# Substitutions in a minibinder against anthranilate 1,2-dioxygenase

The target was the small subunit of a bacterial anthranilate 1,2-dioxygenase.

Target sequence: MITDTANEIRAIDDLLGRYSRVLDDQDWEQWPDLFAQECSYTVHTLDNIQRDLPLAYMYDDNRARVLDRIKFITEVWAGTIEPYRTRHVTQRTEAASLDGARWTIRSNFQVSFTENDSLSGLLATGYYEDVVELTTDGARFTSRAVRLDSMPARYLVYPL

Starting minibinder: MKKMKLSEEAKKRIKRMVRNGGPATIMSLVGMASDPPTYDLELVLELARLKAKDIDKAVKKLIEALE

Folding the sequences together gives this model.
């Protein structure tokens, strides 16, 4: 019994780790591969949510927009914005099976950033609310909702 | 196309988000103003450039697209 749940949690934790590594290594072409065919990626601040202001900082409500986000980073913003490095630290705090193949996951995160030769700073803190699907190929997000404790310390270019 | 009724608080929040946000936030607000599946990349670029010259104009144009 524990071994079946353990395998599913291992696949989920592999996805969570790969997400952080893909972003921190800036392997942009791999970011959409973390998502299922039907997917969403959204970023909201908690204060906007609490005030019923449905204003998102990122709003990829389908896979085409997930792909567009990467196209913007690699083809549109390149050379026109100040690049920065990120470092994600995350901790899964909850995992619940919906039907064995689909899971809801909650994770805390902190993301630091470093601009060219500058001191590192805290970019954002918050948590993820995820839905993940498991297949024979592993886990992929059907949704990732990022809930920010506050506005980020600088404007965003890259996914969180 | 989904239209929003924006309170004065929401409009002030949009201005703050545009001022402090970057390309990703402008994309997000444009995406909320337009039909899927893709982003209106020309509108995103237009708003990013307008923000650099006149943030109030950029915010006004964005609010018009959302409402």
């Amino acid at each position: 019994m524990i071994t079946d749940t353990a395998n599913e949690i291992r696949a989920i934790d592999d996805l969570l780790g790969r997400y952080s590594r893909v972003l921190d290594d800036q392997d942009w072409e791999q970011w959409p591969d973390l998502f299922a065919q039907e997917c969403s990626y959204t970023v909201h601040t908690l204060d906007n949510i609490q005030r019923d202001l449905p204003l998102a900082y990122m709003y990829d409500d389908n896979r085409a927009r997930v792909l567009d986000r990467i196209k913007f980073i690699t083809e549109v913003w390149a050379g026109t914005i100040e690049p920065y490095r990120t470092r994600h630290v995350t901790q899964r705090t909850e995992a619940a099976s919906l039907d064995g193949a689909r899971w809801t996951i909650r994770s805390n995160f902190q993301v630091s950033f470093t601009e060219n030769d500058s001191l590192s700073g805290l970019l954002a803190t918050g948590y993820y609310e995820d839905v993940v699907e498991l297949t024979t190929d592993g886990a992929r997000f059907t949704s990732r909702a990022v809930r920010l404790d506050s506005m980020p310390a600088r404007y965003l270019v890259y996914p969180l | 196309m989904k239209k929003m009724k924006l309170s004065e608080e929401a409009k002030k929040r949009i201005k703050r988000m545009v001022r402090n946000g970057g390309p990703a936030t402008i994309m997000s607000l444009v995406g909320m103003a337009s039909d899927p599946p893709t982003y209106d990349l020309e509108l995103v670029l237009e708003l990013a450039r307008l923000k650099a010259k006149d943030i109030d104009k950029a915010v006004k144009k964005l609010i018009e697209a959302l409402e």

All structures and binding outcomes here were computed, and none was measured.

## 1. A48I

A48I, in the binder's third helix, was predicted to leave binding about the same. Ala48 had only grazed target Trp77, and the larger isoleucine packed against it, but binder Leu45 lost contact with target Val76. One hydrophobic contact may simply have replaced another. The starting design remained the reference, the best design so far and the basis for the next mutant.

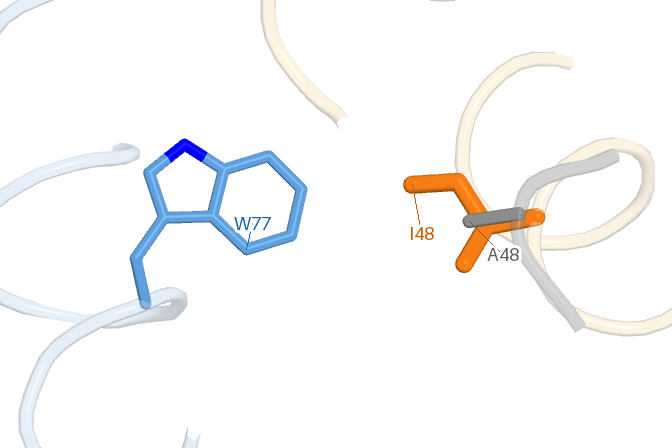
A48I beside target Trp77, with the old side chain in gray, the new one in orange and the target in blue. Throughout, dashed lines are the polar contacts of just the one model drawn; the text follows the consensus of the predictions, so the two can differ.

## 2. P37Q

The P37Q mutant was predicted to bind far more weakly and was dropped. Pro37, in the loop between the binder's second and third helices, had made a backbone hydrogen bond to target Asn62. The mutant could not be placed reliably on the target, so there were no new contacts to interpret. Proline's rigid ring may have helped shape the loop.

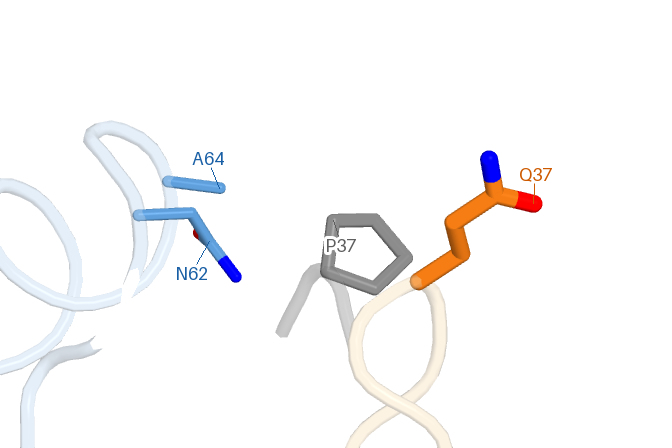
P37Q with target Asn62 and Ala64.

## 3. S28V

In the second helix, S28V was predicted to impair binding severely and was discarded. Binder Ser28 had hydrogen-bonded to the backbone of target Ala56, Met58 and Tyr59 while packing against Tyr57 and Met58. No dependable complex emerged with valine, which lacks a hydroxyl and probably crowded a site suited to a small polar group.

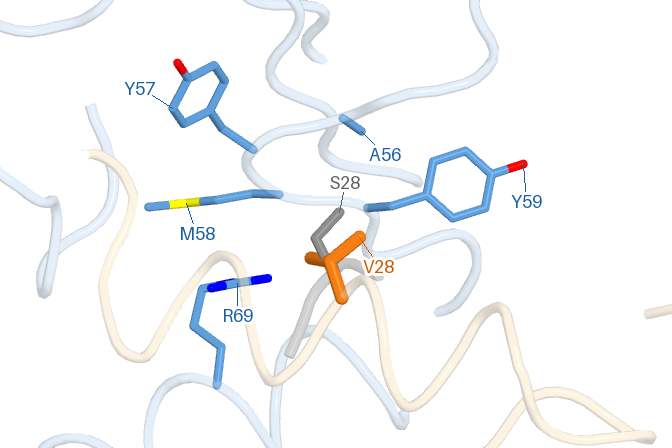
S28V with target Ala56, Tyr57, Met58, Tyr59 and Arg69.

## 4. P37F

Weaker binding was predicted for the loop substitution P37F, so the reference stood. The mutant's position on the target was uncertain, leaving the fate of the hydrogen bond to target Asn62 unknown. Like glutamine, phenylalanine would have removed proline's restraint on the backbone.

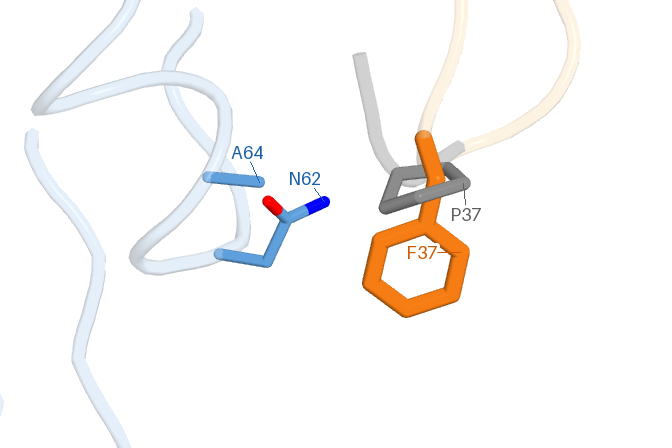
P37F near target Asn62 and Ala64.

## 5. M27L

M27L, in the second helix, was predicted to impair binding and was not kept. Leucine retained methionine's contact with target Phe72 and added Arg69. Elsewhere, binder Ala24 reached target Val157, while binder Leu45 lost target Val76. These contacts did not readily explain the decline.

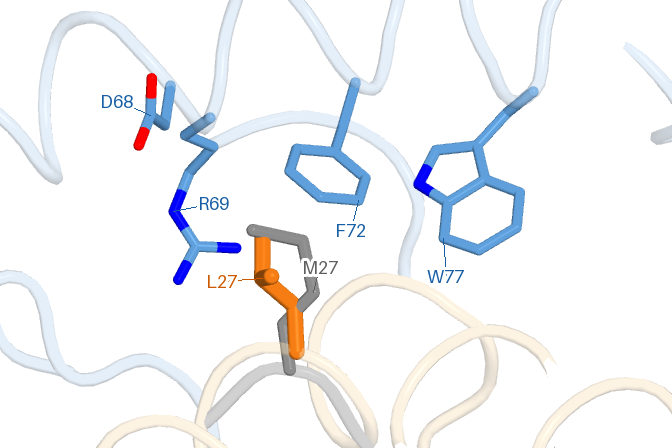
M27L among target Asp68, Arg69, Phe72 and Trp77.

## 6. A24S

Predicted binding was essentially unchanged by A24S, and the reference was retained. Ala24, in the binder's second helix, had rested against target Met58 and Leu156. Serine still touched Leu156 and hydrogen-bonded to the backbone of target Leu156 and Val157, but it gave up Met58, and binder Leu45 lost target Val76. The polar gains may have been offset by the lost packing.

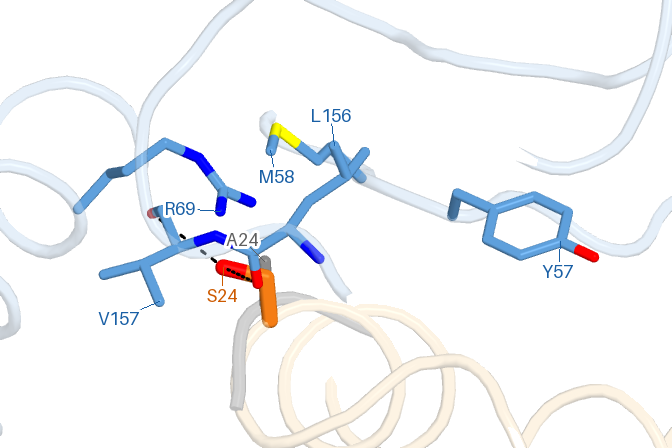
A24S with target residues including Met58, Leu156 and Val157.

## 7. G22S

The G22S mutant was predicted to bind more weakly and was set aside. Gly22, in the loop before the binder's second helix, had only brushed target Tyr155 and Leu156. Serine packed against Tyr155 and hydrogen-bonded to the Leu156 backbone, and binder Ser34 gained a hydrogen bond to target Arg65. However, binder Pro23, Ala24 and Leu45 lost target Tyr155, Leu156 and Val76, respectively. Adding a side chain may have disturbed the turn and the way the binder sat.

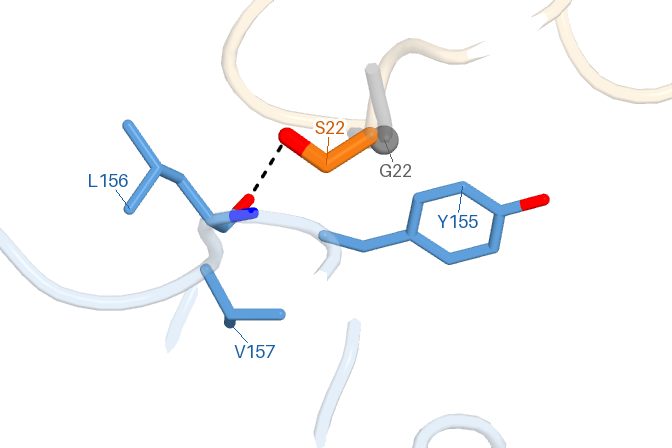
G22S beside target Tyr155, Leu156 and Val157.

## 8. E9R

E9R, in the first helix, was predicted to impair binding greatly and was rejected. Binder Glu9 had formed a salt bridge with target Arg51. The mutant gave no trustworthy arrangement of the two proteins, but repulsion between the new arginine and Arg51 was a plausible cause.

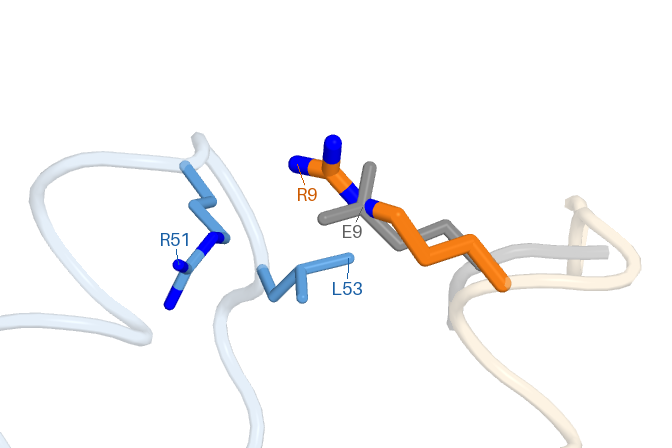
E9R with target Arg51 and Leu53.

## 9. M27Q

With M27Q, the binder was predicted to bind about as tightly as the reference, which stayed in place. Glutamine kept the contact with target Phe72. Binder Ala24 gained target Val157, and binder Tyr39 gained target Phe72 but lost its hydrogen bond to the target Tyr59 backbone. Binder Ser28 and Thr38 also stopped packing against target Tyr57 and Asp68, respectively. Alongside M27L, this suggested that a long, flexible side chain mattered more here than hydrophobicity.

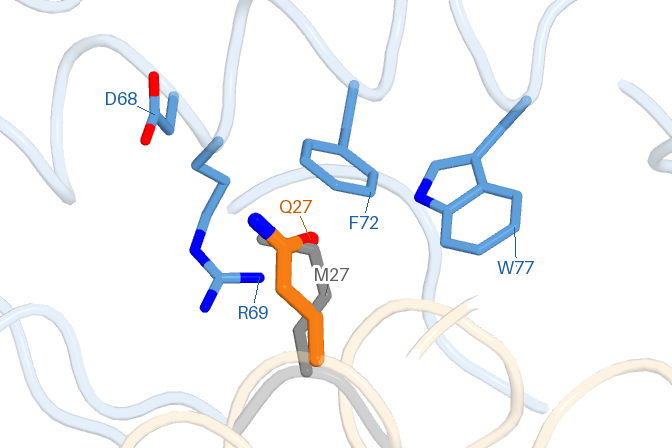
M27Q among target Asp68, Arg69, Phe72 and Trp77.

## 10. R13E

R13E, in the first helix, was predicted to improve binding, and this mutant became the reference. Binder Arg13 had formed a salt bridge with target Asp47 but also lay close to the positive charge of target Arg51. Glutamate paired with Arg51 instead, while preserving the hydrogen bond to target Asn48 and the packing against Asn48, Leu53 and Leu55. Binder Ser34 also gained a hydrogen bond to target Arg65. Turning repulsion into attraction near Arg51 was the likely benefit, consistent with E9R.

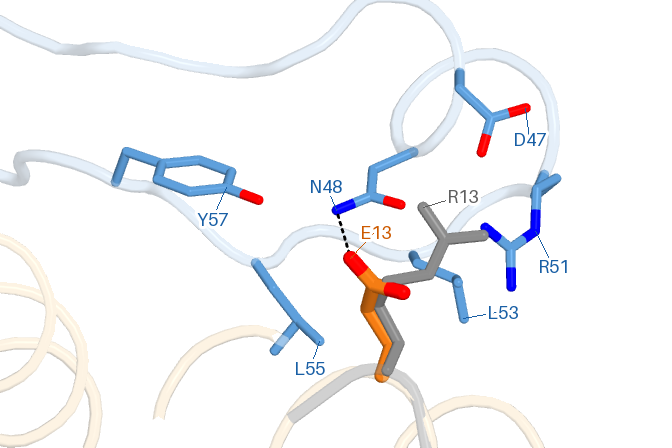
R13E with target residues including Asp47, Asn48, Arg51, Leu53 and Leu55.

## 11. A24V

Added to R13E, A24V was predicted to tighten binding further and was carried forward. Valine kept alanine's contacts with target Met58 and Leu156 and extended to Trp77 and Val157, although binder Met27 lost a contact with target Arg69. A slightly larger nonpolar side chain appeared to fill this hydrophobic patch better, whereas serine's hydrogen bonds had brought no net gain.

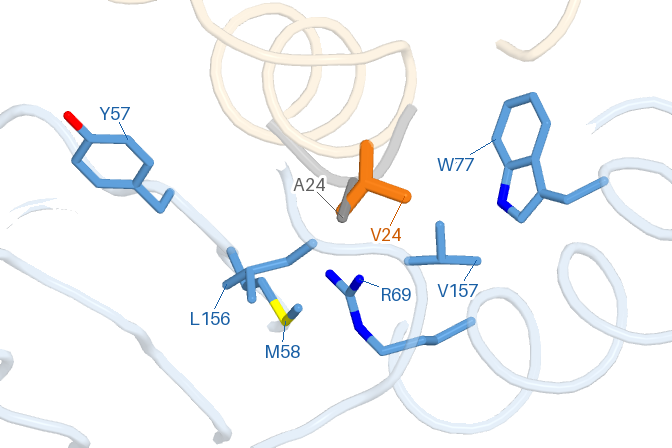
A24V with target residues including Met58, Trp77, Leu156 and Val157.

## 12. M32Q

The M32Q mutant was predicted to bind more weakly than the R13E/A24V reference and was dropped. Met32, late in the binder's second helix, had packed against target Leu55, Ala56 and Tyr59. Glutamine held these contacts and added hydrogen bonds to the backbone of target Pro54 and Ala56. In the adjoining loop, however, binder Ser34 and Tyr39 lost hydrogen bonds to target Arg65 and the Asp60 backbone, respectively, and binder Thr38 no longer packed against target Asp68. Those losses, or the cost of burying an amide, may have outweighed the new bonds.

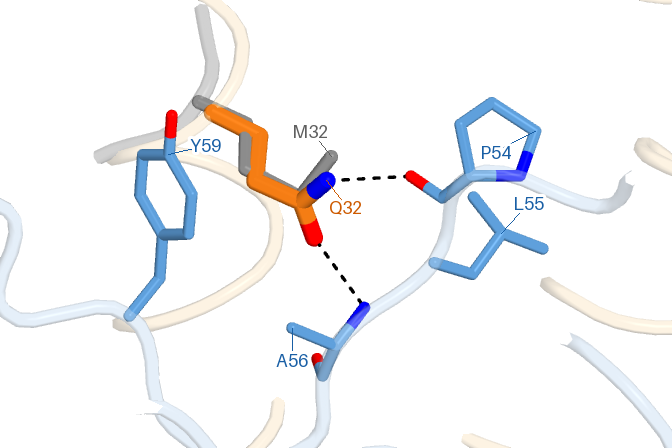
M32Q with target Pro54, Leu55, Ala56 and Tyr59.

## 13. G22H

G22H was predicted to impair binding sharply and was not adopted. Histidine packed against target Tyr155, which glycine had hardly reached, and binder Met1 and Met27 gained target Tyr59 and Arg69, respectively. Meanwhile, binder Thr38 lost its packing against target Asp68, and binder Tyr39 lost both target Phe72 and its hydrogen bond to the Asp60 backbone. As with serine, a side chain in this turn seemed to unsettle contacts elsewhere.

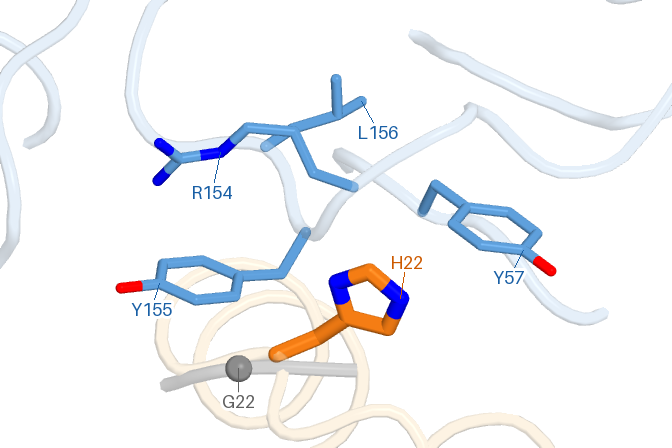
G22H near target Tyr57, Arg154, Tyr155 and Leu156.

## 14. A48F

The third-helix mutant A48F was predicted to bind more weakly, leaving the reference unchanged. Neither alanine nor phenylalanine made lasting contact with the target in this background, yet binder Val24 lost target Met58 and Trp77. The bulky ring may have acted indirectly, by altering how the binder's helices fitted together.

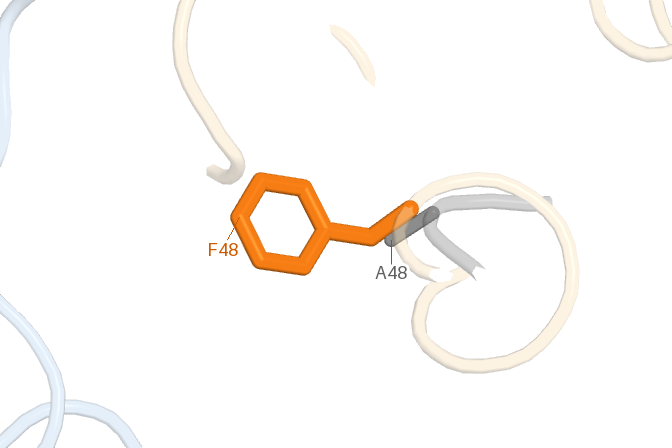
A48F, with no target residue near enough to be drawn.

## 15. P37F

Tried again on the R13E/A24V reference, P37F was predicted to weaken binding greatly and was discarded. Proline's backbone hydrogen bond to target Asn62 disappeared, and phenylalanine only skimmed Asn62 and Ala64. Binder Asp35 gained a backbone hydrogen bond to target Arg65, but binder Ser34, Thr38 and Tyr39 lost the same contacts as in M32Q. This supported the inference that proline organized the loop.

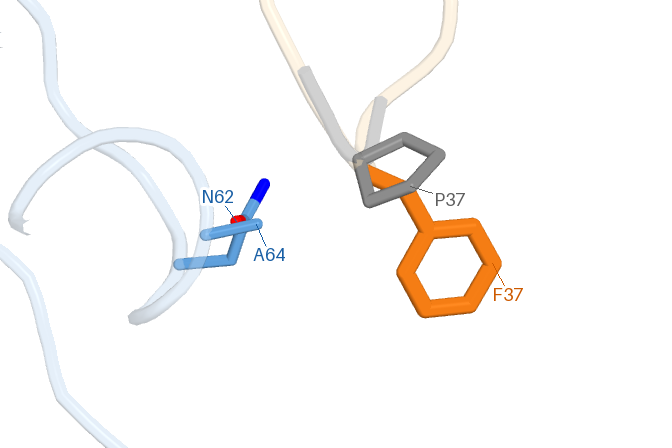
P37F alongside target Asn62 and Ala64.

## 16. P36K

The loop mutant P36K was predicted to bind more tightly and became the reference. Binder Pro36 had made only glancing contact with target Asp61, Asn62 and Arg65. Lysine formed a backbone hydrogen bond to Arg65, while binder Ser34 and Thr38 lost their hydrogen bonds to that residue. No salt bridge appeared for the lysine, so the benefit may have come from a rearranged backbone more than from the added charge.

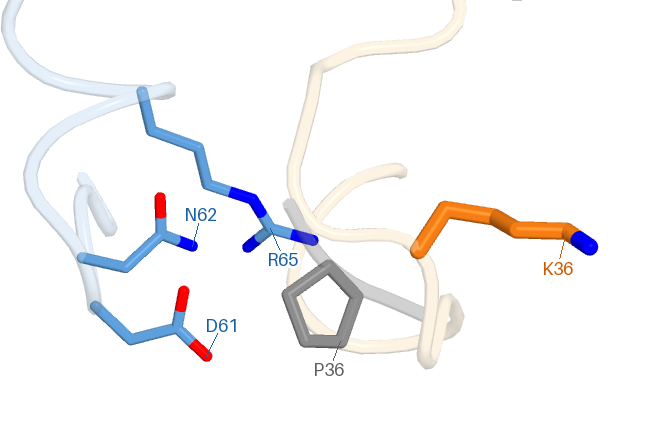
P36K with target Asp61, Asn62 and Arg65.

## The resulting design

The best design overall was R13E/A24V/P36K. It was predicted to bind far more tightly than the starting minibinder, and its interface was modelled with confidence.

Final sequence: MKKMKLSEEAKKEIKRMVRNGGPVTIMSLVGMASDKPTYDLELVLELARLKAKDIDKAVKKLIEALE

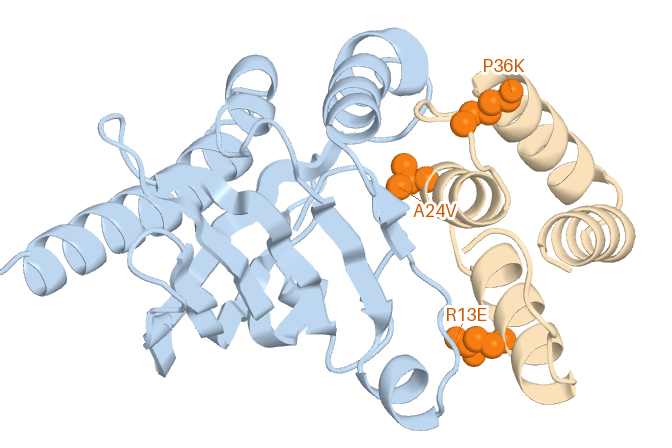
The whole final complex, with the target in pale blue, the binder in pale orange and the side chains changed by R13E/A24V/P36K as orange spheres.

## What this target wants from a binder

On the binder's first helix, the predictions favored glutamate over arginine at positions 9 and 13, near target Arg51. Charge complementarity was the likely reason, although neither salt bridge persisted in the final model. There, both glutamates packed against target Leu53, and Glu13 still hydrogen-bonded to target Asn48.

On the second helix, they favored a compact hydrophobic residue, valine, at position 24 against target Met58, Trp77, Leu156 and Val157. Position 28 suited serine, which hydrogen-bonded to the target backbone, and position 32 suited nonpolar methionine against target Leu55, Ala56 and Tyr59. At position 27, beside target Phe72, flexible methionine or glutamine was preferred to leucine.

In the binder's loops, the predictions favored glycine at 22, lysine over proline at 36, and proline at 37, the last two engaging target Arg65 through the backbone. Binder Tyr39 contacted target Tyr59, Asp60, Arg65, Asp68, Arg69 and Phe72, while binder Leu41 and Leu45 covered target Phe72, Val76 and Trp77. These binder residues were never varied, so their preferences remained untested.

The predictions argued against positive charge near target Arg51, a side chain at binder position 22, a bulky ring at 48, and replacing binder Ser28 or Pro37. They also gave little reason to pursue a new local contact when it came at the expense of the surrounding interface.